Editing a minibinder against an SRPBCC family protein

The target was an SRPBCC family protein from Bacteroidota.

Target sequence: MTTYESDIKTIRCSAEKAYSLFADLNNISKIKDKIPADKVQSLEFDTDSCSVAIDPLGKITFVVENREPFETIKFGAKESPVAFNLWIQFKEMAENDTRMKLTIKAELPMMIKAMFGSKIQDFLNSMAETIIISLNNNSL

Starting binder sequence: SEEEVIELFEERQDELMEEFIEEYIEAKESGGDEEEAEPPALAPLLAFIAFATLLALAAVYARRRQ

Predicted structure:
């Protein structure tokens, strides 16, 4: 089991607002028109799950496994041959001053970890940066 | 800029997906006498990267719509 953690980021909004963006997977509808059809063959989602089909790999379903309101959302892969989990964690330090951290925990064979580990780490940090720059872009 | 950060994130996702797909195809071709040459983690990992990307972009565009 391999763990990757993003840098801890500062968000200039409440933990409640930040958490709400990820707590309902129907929010994916906001970007479905922006997804290249040649990369994602199908996309289905509801409040608790999202199914992604990618050729030639098939379909995998991700689910919200746990919600701790305003603090943590845990995602996992349904019926995956290997475990993959993502946590999004928030801690409100003061009014509109919240810390965020992303964590991936995955069962990676040694070869995959050696080949892709640093790229997975870089991806996770880039994901965190993308989220915070959007949240801190004044509308909060 | 926010747009530059998003474009860089999408570029990193695209590069990672292309590399995983290439390894997946190579693994299947190596197992020429049957179909089970693929490492068990490649397909779920790629799907996971796509899912994480969708989450991040959904959050970005939810903020823009308020």

All structures were modelled and all effects on binding were predicted from them, not measured.

Mutant 1 introduced p.Glu23Leu + p.Ile25Glu + p.Ala41Ile + p.Arg63His into the binder. Predicted affinity was higher, and it became the working design. Ala41 had touched only target Pro109, whereas Ile41 also reached Val82, Phe84 and Leu108. Leu23 stayed against target Met115 and Phe116, now without a charge. His63 added hydrogen bonds to the target backbone at Ser134 and Asn137, while position 25 remained off the interface. Better hydrophobic matching plausibly helped, though no edit was isolated.

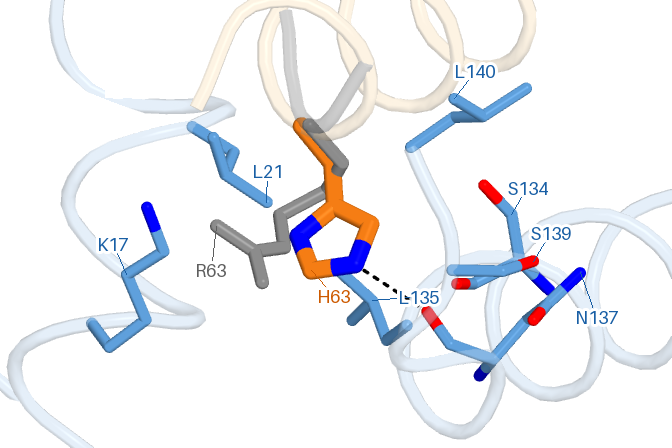
Binder edit p.Arg63His, old side chain gray and new one orange, with target residues including Ser134, Leu135 and Asn137 in blue. Only one of the repeated predictions is pictured each time, with dashes for its possible hydrogen bonds; a bond that most other predictions lack is treated as absent in the text.

Mutant 2, p.Leu8Glu + p.Leu45Ala + p.Leu55Asp + p.Ala58Gln, was predicted to bind far worse and was dropped. It could not be placed reliably on the target, leaving only the old contacts as clues. Leu55 had rested on target Phe75, Leu45 on Phe84 and Leu108, and Ala58 on Asn27, Ile28 and Ile31. Burying aspartate against an aromatic ring would probably be costly.

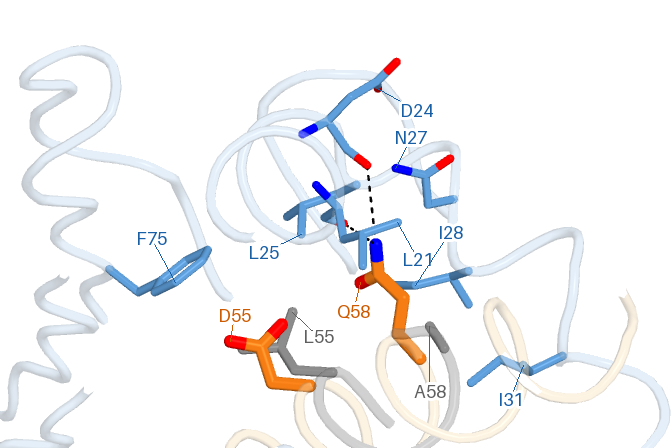
The sites of p.Ala58Gln and p.Leu55Asp, with target Asn27, Ile28, Ile31 and Phe75.

Mutant 3 carried p.Gln13Met + p.Leu45Phe + p.Ala56Val. The predicted effect was positive, and the edits were kept. Phe45 retained leucine's contacts with target Phe84 and Leu108 and extended to Val82, Pro109 and Ile112. Val56 added target Thr130 to Met127 and Ile131, and Met13 stayed on target Phe123. Together they seemed to cover these largely nonpolar surfaces more fully.

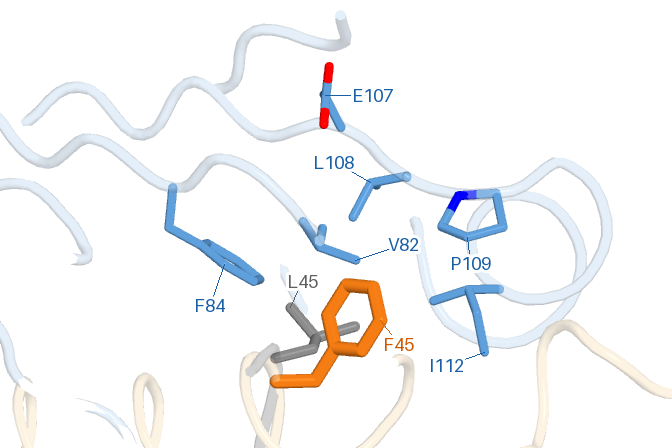
Edit p.Leu45Phe among target Val82, Phe84, Leu108 and Ile112.

For mutant 4, p.Glu19Arg + p.Pro40Ser + p.Leu42Phe + p.Phe45Gln, predicted affinity was lower, so the working design stood. Polar Gln45 kept only Phe84 of the target's hydrophobic patch, and the charge reversal at binder position 19 removed a salt bridge to target Lys119. These losses apparently outweighed the firmer contact of Phe42 with target Ile112.

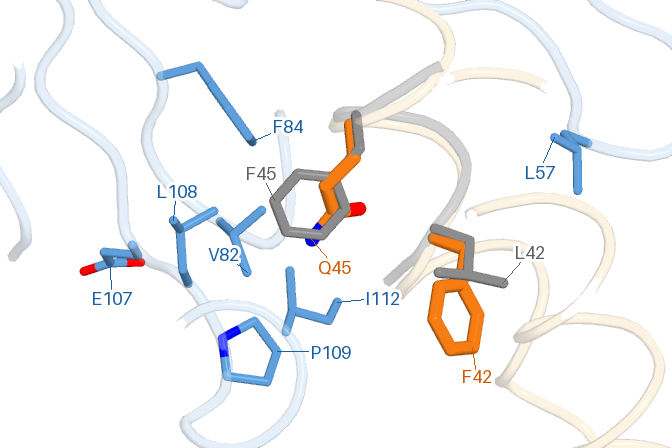
Edits p.Phe45Gln and p.Leu42Phe near target Phe84, Leu108 and Ile112.

Mutant 5, p.Leu42Val + p.Pro44Ser, was predicted to bind better and was carried forward. Leu42 had only grazed target Ile112, but Val42 settled against target Leu57. Ser44 kept target Ile60, Pro81 and Val82 while giving up Phe84. Nearby, binder Ala43 gained target Gly58, and Leu46 moved from target Leu57 to Ile54, suggesting a favorable adjustment of the binder's second helix.

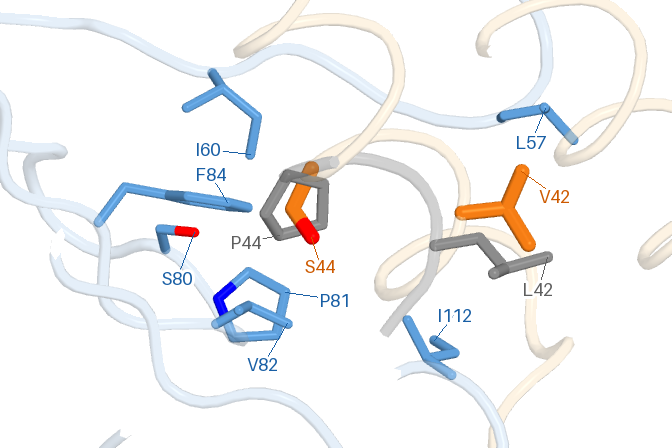
Edits p.Pro44Ser and p.Leu42Val with target Leu57, Ile60, Pro81 and Val82.

Mutant 6 combined p.Val5Lys + p.Met13Trp + p.Ser44Met + p.Phe45Val. The predicted effect was strongly negative, and it was discarded. Val45 held only target Phe84, leaving most of the patch the ring had covered, while the longer Met44 reached target Ala77 and Ser80 but lost Pro81 and Val82. Too little bulk at 45 and too much at 44 may both have hurt, despite a new salt bridge from Lys5 to target Glu129.

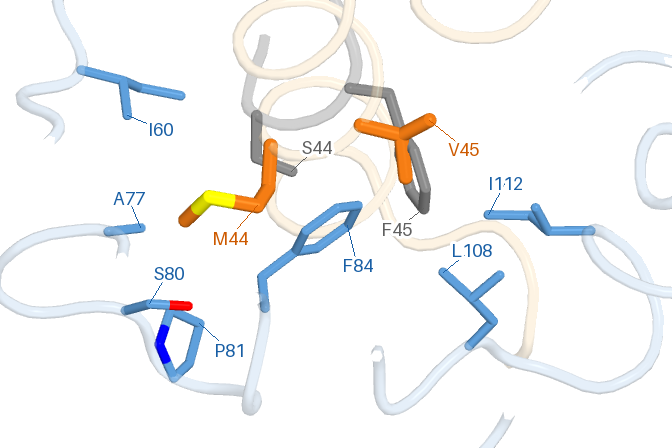
Edits p.Ser44Met and p.Phe45Val with target Ile60, Ala77, Ser80 and Phe84.

With p.Glu2Ala + p.Phe9Tyr + p.Leu16Lys, mutant 7 had much lower predicted affinity and was set aside. Binder positions 9 and 16 both lost target Phe123, Tyr9 retained only target Thr130, and Ala2 lacked glutamate's hydrogen bonds to target Ser134 and Asn137. Placing a charged lysine by that phenylalanine may have displaced the first helix, so tyrosine need not have caused its own losses.

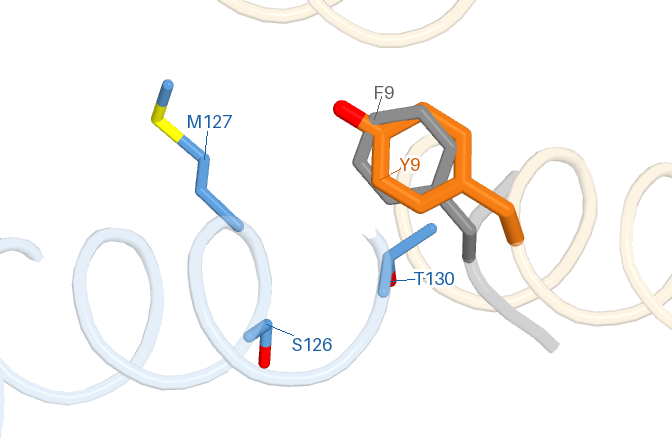
Edit p.Phe9Tyr near target Ser126, Met127 and Thr130, with the old binder laid onto the new pose.

Mutant 8 was p.Glu2Ala + p.Pro40Lys + p.Phe51Ala. It was predicted to bind far worse and was not kept. Phe51 had sat in a pocket formed by target Leu25, Cys50, Phe62 and Phe75, of which Ala51 reached only Phe62. An emptied hydrophobic pocket was the likeliest cost. Position 2 again lost its hydrogen bonds, and position 40 remained marginal.

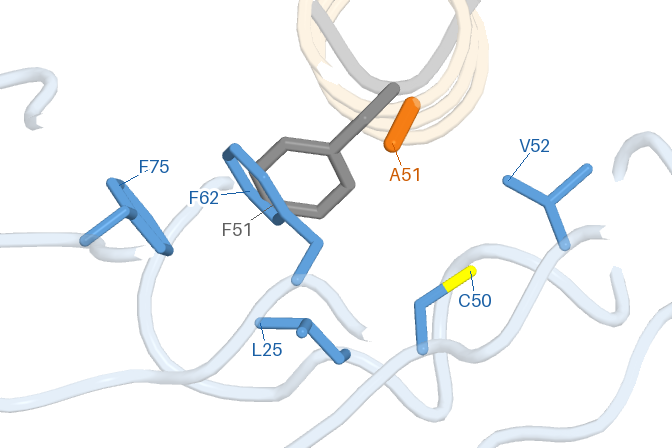
Edit p.Phe51Ala among target Leu25, Cys50, Phe62 and Phe75.

In mutant 9, p.Met17Leu + p.Phe20Arg + p.Leu23Lys + p.Val42Ala had a large negative predicted effect, and the working design stayed. Arg20 lost target Ile112, while Lys23 lost target Met111 and scarcely reached Met115. Charged side chains probably suited this oily stretch poorly. Leu17 and Ala42 also let go of target Lys39 and Leu57, respectively.

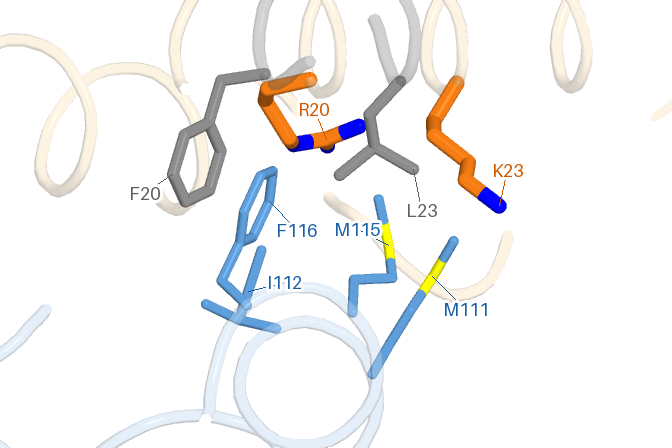
Edits p.Phe20Arg and p.Leu23Lys beside target Met111, Ile112, Met115 and Phe116.

Mutant 10 carried p.Phe9Tyr + p.Phe20Leu + p.Ala47Gly + p.Phe51Ala. Predicted affinity was far lower, and the edits were dropped. Tyr9 preserved phenylalanine's contacts this time, which pointed toward the other edits. Ala51 again vacated most of its pocket, Leu20 fell short of target Ile112, and Gly47 lost target Val52 and Phe62. Glycine also tends to destabilize helices.

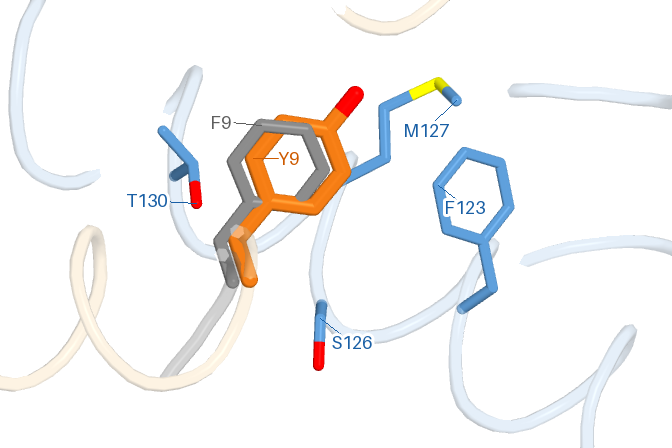
Edit p.Phe9Tyr with target Phe123, Ser126, Met127 and Thr130.

Mutant 11, p.Glu2Phe + p.Glu18Asp + p.Glu36Trp + p.Thr53Phe, had higher predicted affinity and became the working design. In the binder's loop, Trp36 gave up hydrogen bonds to the target backbone but lay against Pro109, Met111 and now Ile112. Phe53 reached target Pro36, Asp18 formed a salt bridge with target Lys39, and Phe2 touched target Ser134 without hydrogen bonding. The added nonpolar contact and charge pairing may jointly have outweighed the lost hydrogen bonds.

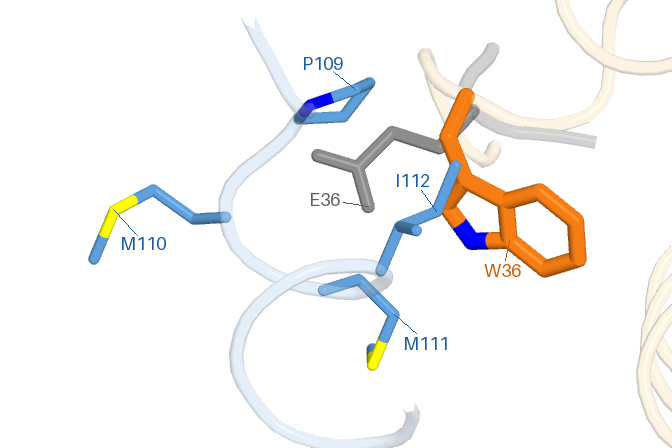
Edit p.Glu36Trp beside target Pro109, Met110, Met111 and Ile112.

Mutant 12, p.Leu8Glu + p.Phe20Ile + p.Ala47Leu + p.Leu57Gly, was predicted to bind much worse and was discarded. Ile20 lost target Ile112, and binder Gly57 hardly met target Ile31. Leu47 added target Ile54, Leu57 and Lys59 to alanine's neighbors Val52, Ile60 and Phe62. More contact need not mean a better fit, and leucine may have crowded a site sized for alanine.

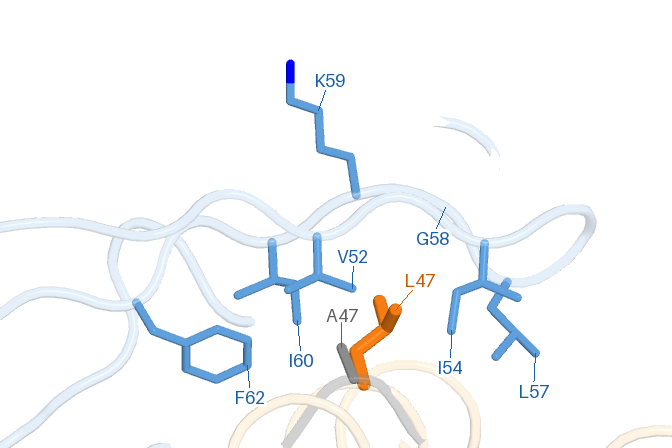
Edit p.Ala47Leu among target Val52, Ile54, Ile60 and Phe62.

Mutant 13 combined p.Phe9Tyr + p.Asp14Glu + p.Glu34Arg + p.Ala62Val. Predicted affinity was essentially unchanged, and the edits were not adopted. Tyr9 kept the same partners, and Arg34 made no lasting contact. Glu14 lost the salt bridge to target Lys39, while Val62 sat more firmly against target Leu21, Asn27 and Lys30. These changes may have offset each other, or each mattered little.

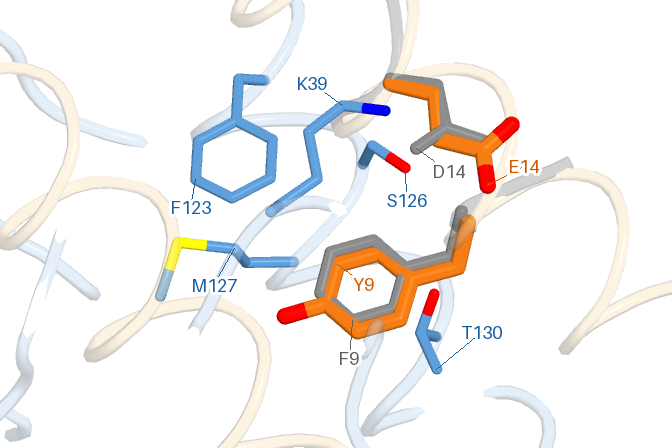
Edits p.Phe9Tyr and p.Asp14Glu with target Lys39, Phe123 and Met127.

For mutant 14, p.Glu11Lys + p.Phe20Leu + p.Phe51Ala + p.Phe53Ser, the predicted effect was strongly negative, and nothing was retained. Leu20 lost target Ile112, Ser53 lost target Pro36, and Ala51 lost target Leu25, Cys50 and Phe75. Position 11 stayed clear of the target, so removal of the aromatic rings was the probable cause.

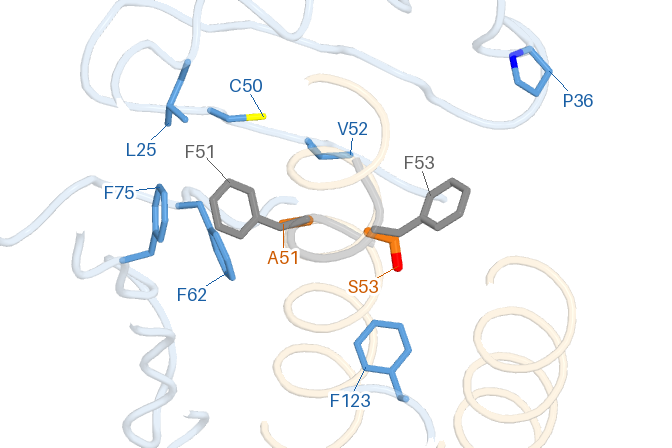
Edits p.Phe51Ala and p.Phe53Ser with target Leu25, Pro36, Phe62 and Phe75.

Mutant 15, p.Phe9Tyr + p.Met17Phe + p.Arg64Ala, was predicted to bind about as well as the working design, which remained in place. Tyr9 again matched phenylalanine's contacts, and position 64 lay off the interface. Phe17 kept target Lys39 and added Ile54, with no evident net benefit.

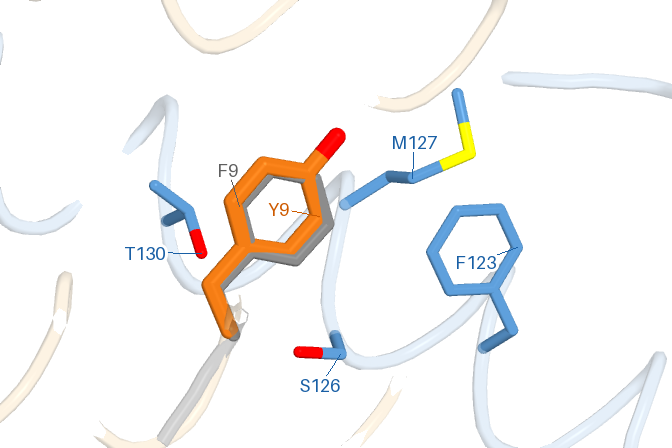
Edit p.Phe9Tyr beside target Phe123, Ser126, Met127 and Thr130.

Mutant 16 carried p.Ser44Tyr + p.Leu54Val. Predicted affinity was much lower, and it was dropped. Tyr44 reached target Ala77, Ser80 and Phe84 and hydrogen bonded to the Glu79 backbone, but binder Pro39 and Val42 lost target Leu57, and Ala43 lost target Gly58. The ring may have wedged this region apart. The shorter Val54 also traded target Ile31 and Ile35 for Ile28, so either edit could have been responsible.

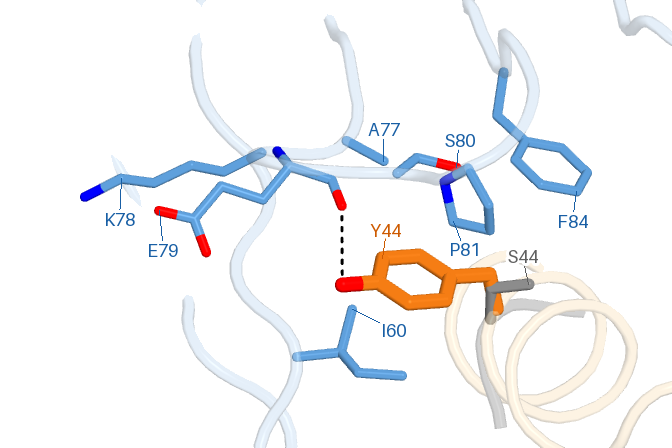
Edit p.Ser44Tyr among target Ile60, Ala77, Glu79, Ser80 and Phe84.

The best design was mutant 11, which also carried the edits of mutants 1, 3 and 5. Its predicted affinity was far higher than that of the starting binder, and its interface was modelled with confidence.

Final binder sequence: SFEEVIELFEERMDELMDEFIELYEEAKESGGDEEWAEPPIVASFLAFIAFAFLLVLAAVYAHRRQ

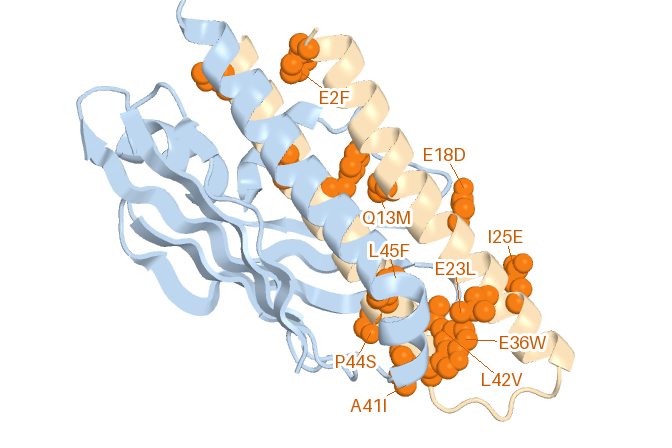
The final complex, target pale blue and binder pale orange, with side chains that differ from the start as orange spheres.

The predictions favored a hydrophobic second helix with closely matched side-chain sizes, although edits always came in groups and single-position preferences remained inferences. Aromatic rings were favored at binder position 51, in the pocket of target Leu25, Cys50, Phe62 and Phe75, and at 45, against target Phe84, Leu108 and Ile112. Phe48, never edited, lay against target Phe62, Phe84, Leu86 and Ile104. Small residues suited binder positions 44 (serine) and 47 (alanine), and aliphatic ones suited 41, 42 and 54 to 57.

Around that core, the predictions favored binder Phe20, Leu23 and Trp36 over the target's nonpolar stretch from Pro109 to Phe116, Phe53 on target Pro36, and aspartates at 14 and 18 and glutamate at 19 facing target Lys39 and Lys119. Near target Phe123, binder Leu16 was favored, and position 9 appeared to accept phenylalanine or tyrosine. The changes to avoid were shrinking the rings at binder positions 20, 45 and 51, adding bulk at 44 or 47, and placing charge at 16, 20, 23 or 55.